The target is the HD-GYP domain of RpfG, a cyclic di-GMP phosphodiesterase response regulator from Xanthomonas campestris pv. campestris.

Target sequence: VEERERETLSRLARAIEYRDGGTSAFLERMSHVAGLVAEQLGLSEEEVRIIEMAAPLHDMGKIAIPDSVLLKPGKLTEDEMNVMKRHPRIGYELLSGSQNRFIQVGALIALRHHERYDGSGYPDGLVGEAIPLEARIVAVADVFDALLSARPYKEAWTMDAALAYLYAQRGRLFDPRCVDALLRGRAQLEQICGQFST

Starting minibinder sequence: MSKYGEEFKELEEKAEKVIELFKKYGFKLKKVDYALLDNDLIIALTFTKGAMVFHAVLHDDDIIEFVVYNGKVYEFNREEIEELLKKA

The predicted pose of the binder on its target:
Amino acid sequence: VEERERETLSRLARAIEYRDGGTSAFLERMSHVAGLVAEQLGLSEEEVRIIEMAAPLHDMGKIAIPDSVLLKPGKLTEDEMNVMKRHPRIGYELLSGSQNRFIQVGALIALRHHERYDGSGYPDGLVGEAIPLEARIVAVADVFDALLSARPYKEAWTMDAALAYLYAQRGRLFDPRCVDALLRGRAQLEQICGQFST
Amino acid sequence: MSKYGEEFKELEEKAEKVIELFKKYGFKLKKVDYALLDNDLIIALTFTKGAMVFHAVLHDDDIIEFVVYNGKVYEFNREEIEELLKKA
């Protein structure tokens, strides 16, 4: 039952990623990067596994974002951004109420993965450790993966440039501990990215 | 530098000034990277001189962030860049 539930949600997450212009490979890479950060923070094997399985659910709420906003090339207007900012809470609502532990964690990640460590994020402007650790981990992994992902009008960044960006945003966008954990895992990170290069 | 549309024009102009400054002090421009993350426009510039690597991160505000990799560690610097470049 839990295995079928997991597989079904994984397929839905991949469908949403495809609609958003990404690939299942990018989503899978991001989940492994989140797991690496969790491991480097000293979380248990079970917690790492749960985060890896839950991370792909972070953008489930994009199902409710219209194409005119989701697929708009370039910068969104303030009104369009307000529509986009709804996806964390929508994703939470889609996933909440489950008895399944990884779906519960997925719901938290969906809700909180756009909160910023300095409190400038959304939907609630949570500061620092008020943001669930799992969401702080996925925030780093998500941006790292986005920078390494080639898109129609964005070339992939080098790993070094992406890591430098994350370092620059320590304590602002990102939890410093999560960024430092990713940097400690640099060798394993290179292995992960070599498996998903393209 | 304008293949990413008109919204990046002002940021590209700031980037050109930073590129000129780094070249003045003997750095080579290795890469220019663009991103639009959570509606924030970003240009990252990668410069090298010997083993030293500088990344300049430009946002659509007046702040420019510098990350220096000295072959071992990353170091963060937000200001005083010209004095740092004189020593490099």
């Amino acid at each position: 039952v839990e295995e079928r539930e997991r597989e079904t949600l994984s397929r839905l997450a991949r469908a949403i990623e495809y609609r958003d212009g990404g690939t299942s490979a990018f989503l899978e890479r991001m989940s492994h990067v989140a797991g690496l950060v969790a491991e480097q923070l000293g979380l248990s094997e079970e917690e790492v596994r749960i985060i890896e399985m839950a991370a792909p659910l972070h953008d489930m709420g994009k199902i409710a974002i219209p194409d005119s906003v989701l697929l708009k090339p370039g910068k969104l207007t303030e009104d369009e951004m307000n529509v986009m900012k709804r996806h964390p809470r929508i994703g939470y609502e889609l996933l909440s109420g489950s008895q399944n532990r990884f779906i519960q964690v997925g719901a938290l990640i969906a809700l909180r993965h756009h909160e910023r460590y300095d409190g400038s994020g959304y939907p609630d402007g949570l500061v620092g450790e008020a943001i669930p650790l799992e969401a702080r981990i996925v925030a780093v992994a998500d941006v790292f993966d986005a920078l390494l992902s080639a898109r129609p009008y964005k070339e992939a960044w080098t790993m070094d440039a992406a890591l430098a960006y994350l370092y620059a945003q320590r304590g602002r966008l990102f939890d410093p501990r999560c960024v430092d954990a990713l940097l400690r895992g640099r060798a394993q990170l290179e292995q992960i990215c070599g498996q998903f290069s393209t | 530098m304008s293949k990413y549309g008109e919204e990046f024009k002002e940021l590209e102009e700031k980037a050109e000034k930073v590129i000129e400054l780094f070249k003045k002090y003997g750095f080579k421009l290795k890469k220019v990277d663009y991103a639009l993350l959570d509606n924030d426009l970003i240009i990252a510039l990668t410069f090298t001189k010997g083993a030293m690597v500088f990344h300049a991160v430009l946002h659509d505000d007046d702040i420019i962030e510098f990350v220096v990799y000295n072959g071992k560690v990353y170091e963060f610097n937000r200001e005083e860049i010209e004095e740092l470049l004189k020593k490099a």

Nothing here is measured: all structures and effects on binding are computed predictions.

Will the target be bound less tightly after the binder substitutions A35I, D40W and V57S? Yes, far less tightly, the model predicts. Originally, A35 rests on target W157, D40 forms a salt bridge with target R116, and V57 lies against target Y165. The variant cannot be placed reliably on the target, so no new contacts can explain the loss.

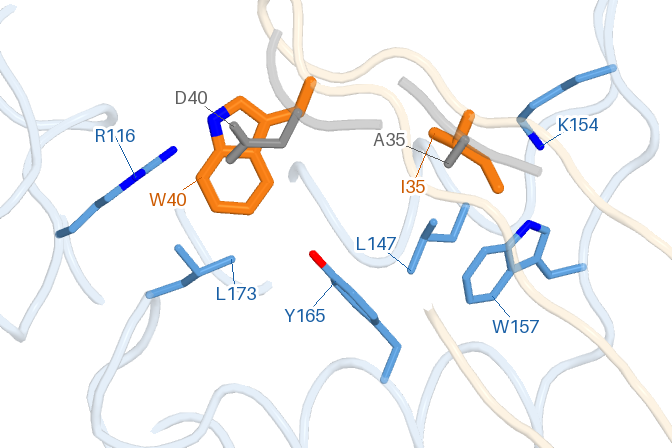
A35I and D40W near target R116, W157 and Y165, with old side chains gray, new ones orange and target residues blue. Dashes in these pictures mark polar contacts in a single prediction; the text counts only contacts that most of the models share.

Gain, loss or no change from A44G and H55Y? Essentially no predicted change. G44 gives up most of alanine's contact with target W157, while Y55 covers target D160, A161 and A164, as histidine does.

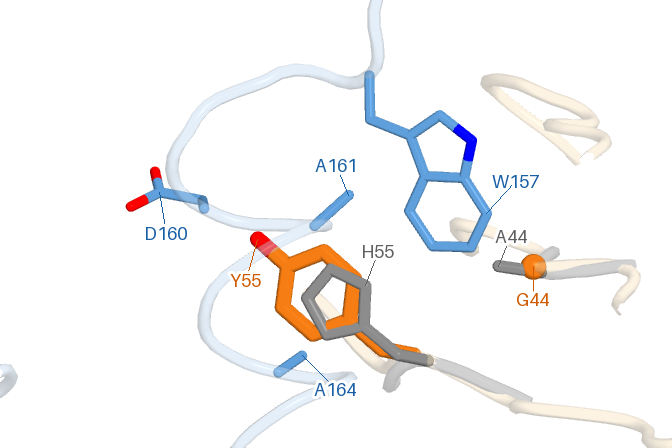
H55Y and A44G beside target W157, D160, A161 and A164.

If we introduce H55Y with I64V, does binding go down? No, it is predicted to hold steady. Y55 again keeps histidine's partners. In a binder loop, I64 has no lasting target contact and V64 only grazes target R172. The starting design remains the best so far.

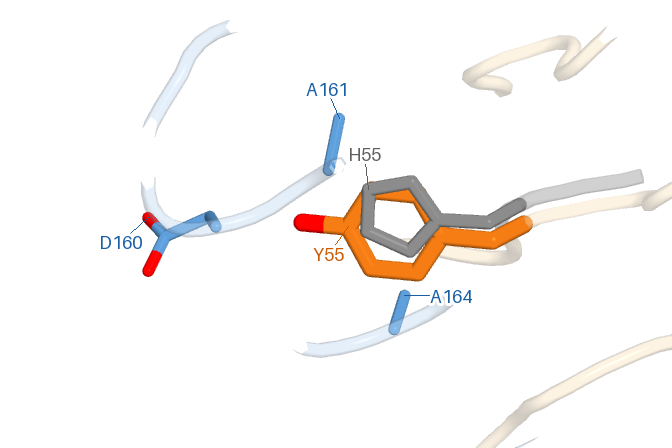
H55Y beside target D160, A161 and A164.

True or false: a variant with D33Y, L37D and N39D binds about as well as the best design so far? False; its predicted binding is worse. Y33 adds contact with target A161, and D39 a salt bridge to target K75. D37 trades leucine's packing against target L147 and Y165 for contact with V143 and a hydrogen bond to Y165, while binder D38 loses its salt bridge to target R116. A charge among nonpolar neighbours may be costly, but this trial does not isolate it.

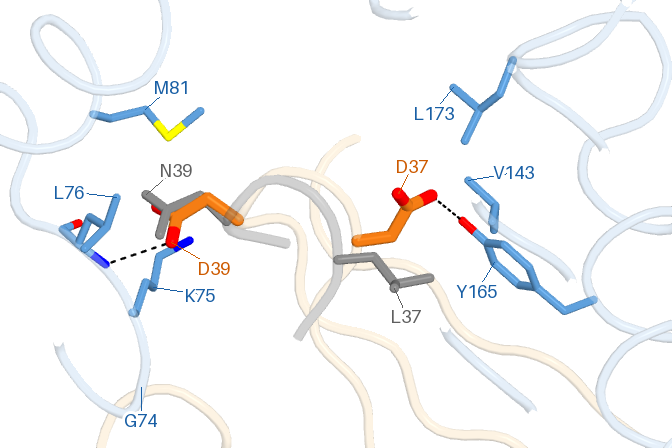
N39D and L37D among target K75, L76, M81, V143 and Y165.

Does a variant with E7M, H55Y and V57F lose or gain affinity? It gains predicted affinity, and all three substitutions are carried forward. On the binder's third strand, V57 meets only target Y165, whereas F57 also reaches W157, A164 and A168. M7 settles against target G74, which glutamate only brushes, and Y55 keeps the same partners. Since H55Y makes little difference in earlier pairings, better filling of a hydrophobic patch by F57 is a plausible explanation, though M7 may contribute.

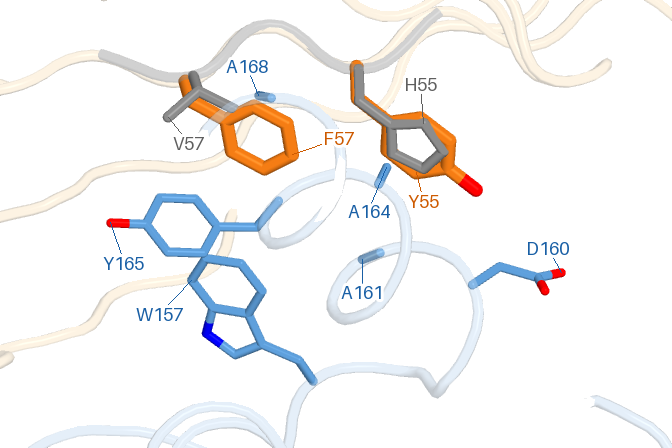
V57F and H55Y against target W157, D160, A161, A164, Y165 and A168.

Do D33M and L36F leave binding better or worse? Neither; modelled binding looks about equal, and they are set aside. M33 stays on target W157 and adds A161. F36 retains leucine's contacts with target G74, K75 and Y153, including a backbone hydrogen bond that needs no particular side chain.

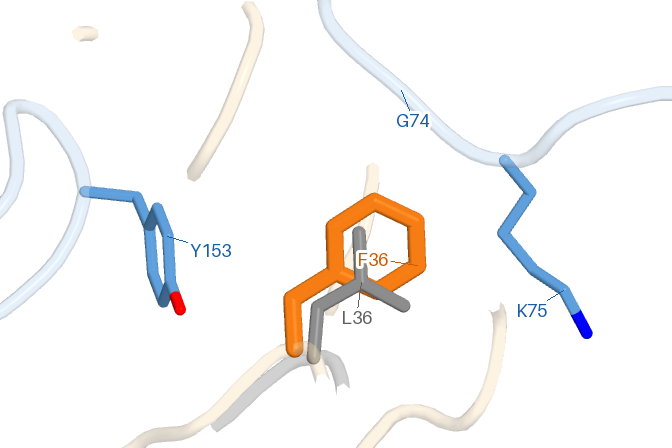
L36F beside target G74, K75 and Y153.

Will the target be bound less tightly after A44G and K72E? No, more tightly, by prediction, and both are kept. G44 nearly loses touch with target W157, and E72 loses lysine's faint contact with target Y167. Nearby, binder Y74 replaces G71 and V73 against that tyrosine. These contacts offer no clear explanation, although glycine might leave room for binder F57, absent when A44G was first tried.

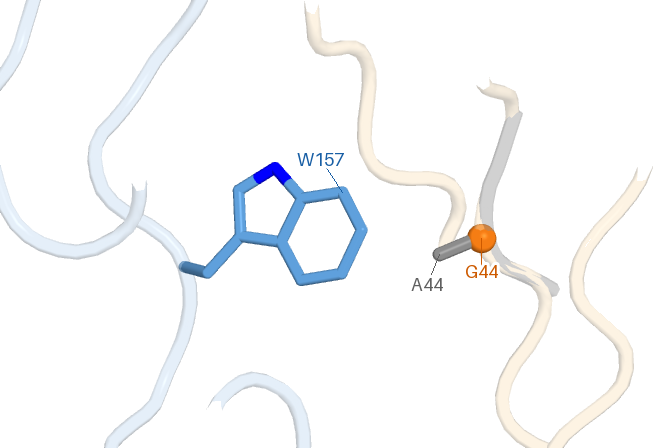
A44G beside target W157.

Gain, loss or no change from G44A and E65D? A predicted loss, so neither is kept. A44 regains its packing against target W157, and D65 preserves glutamate's contacts with target A168, Q169 and R172. The restored methyl group may crowd the interface, but the two effects are not separated here.

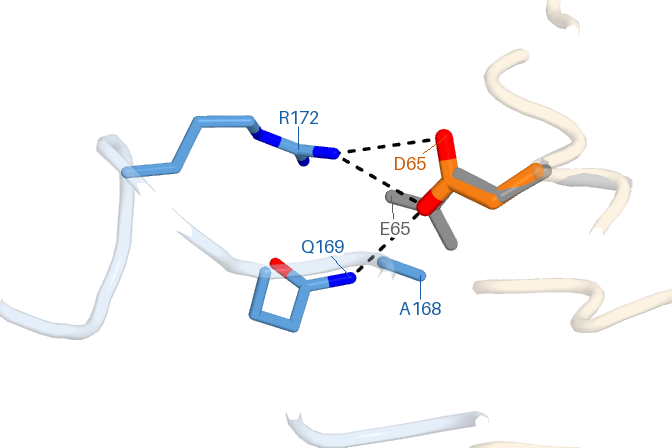
E65D near target A168, Q169 and R172.

If we introduce D38W and N39V, does binding go down? Yes, predicted binding drops. In this binder loop, D38 forms a salt bridge with target R116 and a hydrogen bond with Y122, while N39 hydrogen-bonds to the backbone of target L76. All these bonds disappear. W38 spreads over target M81, M84, K85, H114 and Y122, and V39 still touches L76, but packing apparently cannot replace the polar pairing.

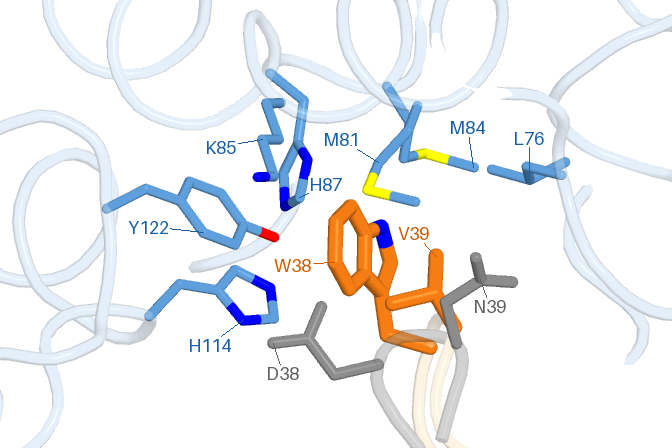
D38W and N39V among target L76, M81, M84, K85, H114 and Y122.

True or false: a variant with Y4L, L37I and I42V binds about as well as the best design so far? True, as modelled, and it is not adopted. L4 keeps target Y153 but releases P73 and P152. I37 exchanges target L147 for V143, and V42 keeps target Y165 but loses W157. These hydrophobic replacements seem tolerated together.

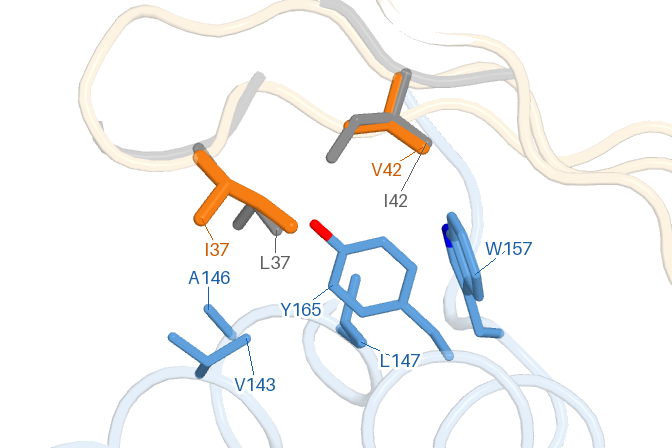
L37I and I42V near target V143, L147, W157 and Y165.

Does a variant with D33E, E65D and F76Y lose or gain affinity? Neither is predicted, so the best design so far stands. E33 adds a hydrogen bond to the backbone of target T158, Y76 adds one to target R172, and D65 keeps glutamate's partners. Elsewhere, binder D40 loses its salt bridge to target R116, and binder K31 its hydrogen bond to target A156, so gains and losses may cancel.

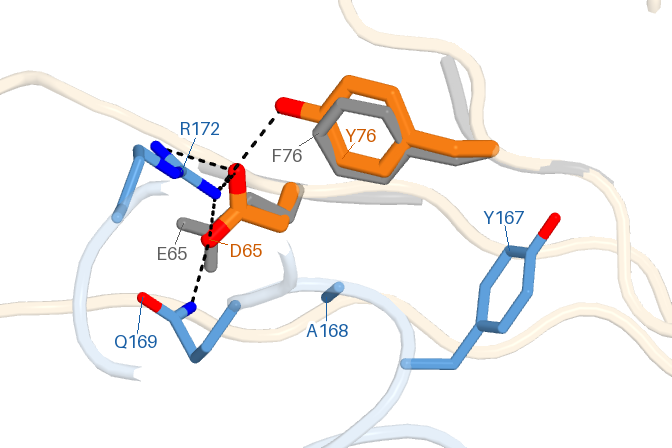
E65D and F76Y beside target Y167, A168, Q169 and R172.

Do D38N and H59S leave binding better or worse? Worse, according to the model. N38 retains the hydrogen bond to target Y122 but lacks the charge for a salt bridge with R116. S59 loses histidine's contact with target Y165, and binder E65 also disengages. Either substitution could be responsible, though the result fits a preference for negative charge at position 38.

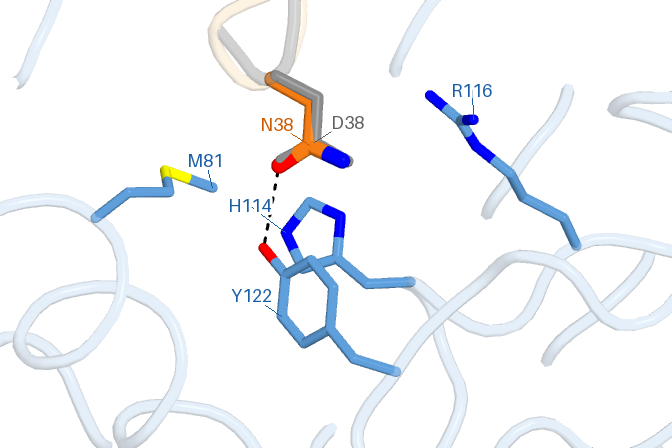
D38N among target M81, H114, R116 and Y122.

Will the target be bound less tightly after E65D and F66T? No, slightly more tightly in the prediction, and both are carried forward. This time D65 gives up glutamate's contacts with target A168, Q169 and R172, while T66 skims A168 and R172, where phenylalanine has no lasting contact. Binder D38 gains a hydrogen bond to target H114, and binder H59 one to target Y165. The small benefit may therefore come from a shift in how the binder sits.

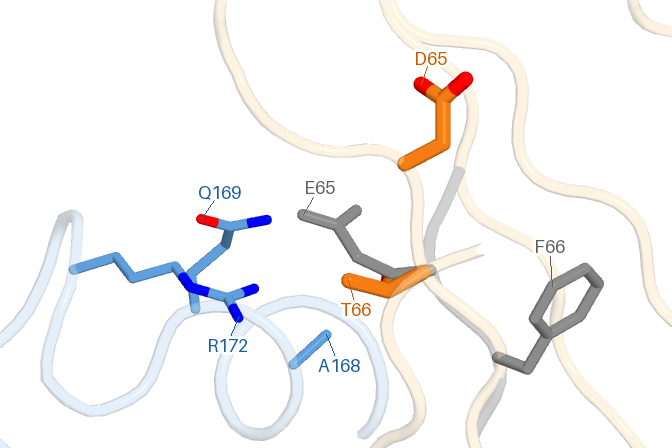
E65D and F66T near target A168, Q169 and R172.

Gain, loss or no change from L37K and Y55S? No appreciable change is predicted, and neither is kept. K37 leaves leucine's partner, target L147, to lie along V143 and A146 and form a salt bridge with D142. S55 loses most of tyrosine's contact with target D160, A161 and A164. The new charge pair might offset the lost packing, or both changes may matter little.

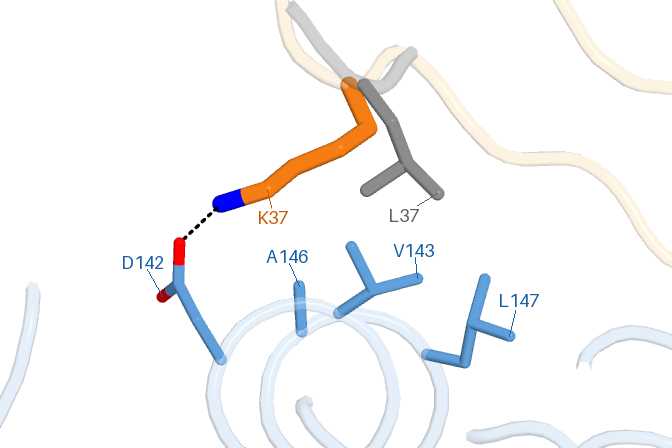
L37K beside target D142, V143, A146 and L147.

If we introduce Y4W and Y34V, does binding go down? No, computed binding holds steady, and they are not adopted. W4 stays on target Y153 while exchanging P152 for P73 and G74. V34 adds contact with target K154 and preserves the hydrogen bond to W157, which is made by the binder's backbone.

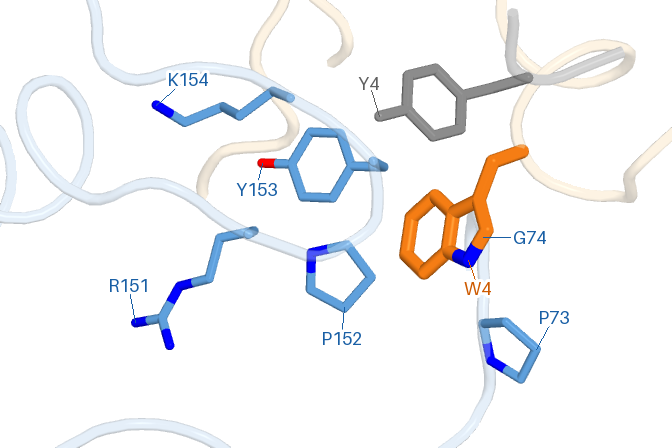
Y4W near target P73, G74, P152 and Y153.

The best design overall carries E7M, A44G, H55Y, V57F, E65D, F66T and K72E, and is predicted to bind far better than the start.

Final sequence: MSKYGEMFKELEEKAEKVIELFKKYGFKLKKVDYALLDNDLIIGLTFTKGAMVFYAFLHDDDIIDTVVYNGEVYEFNREEIEELLKKA

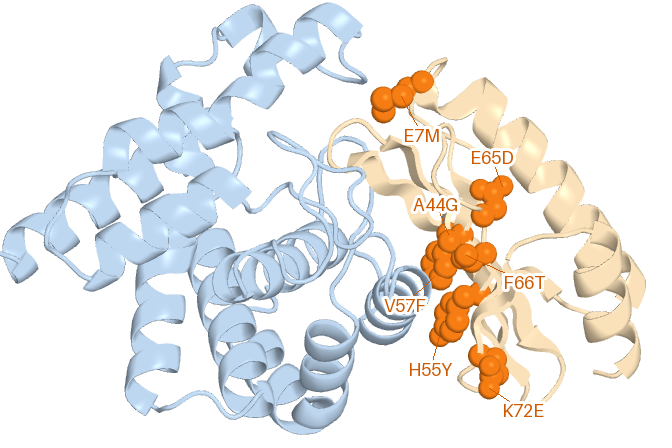
The final complex, with the target pale blue, the binder pale orange and side chains that differ from the start as orange spheres.

The predictions favor a binder that covers the hydrophobic patch around target W157, A164, Y165 and A168. Phenylalanine at binder position 57 appears well suited, alongside a hydrophobic residue at 42 and, once F57 is present, glycine at 44. They also favor a polar loop and its neighbour: binder D38 and D40 facing target R116, and binder N39 bonding to the backbone of target L76. Because substitutions are always tried in groups, these preferences remain inferences.

Binder positions 34 and 36 supply backbone hydrogen bonds and tolerate the side chains tried, while 4, 33 and 55 also look permissive. Position 37 accepts an aliphatic residue, or a lysine able to reach target D142. The predictions argue against combinations that put aspartate at 37, remove the negative charge at 38, trade the loop's polar bonds for bulk, or pair larger residues at 35 and 40 with a small polar one at 57.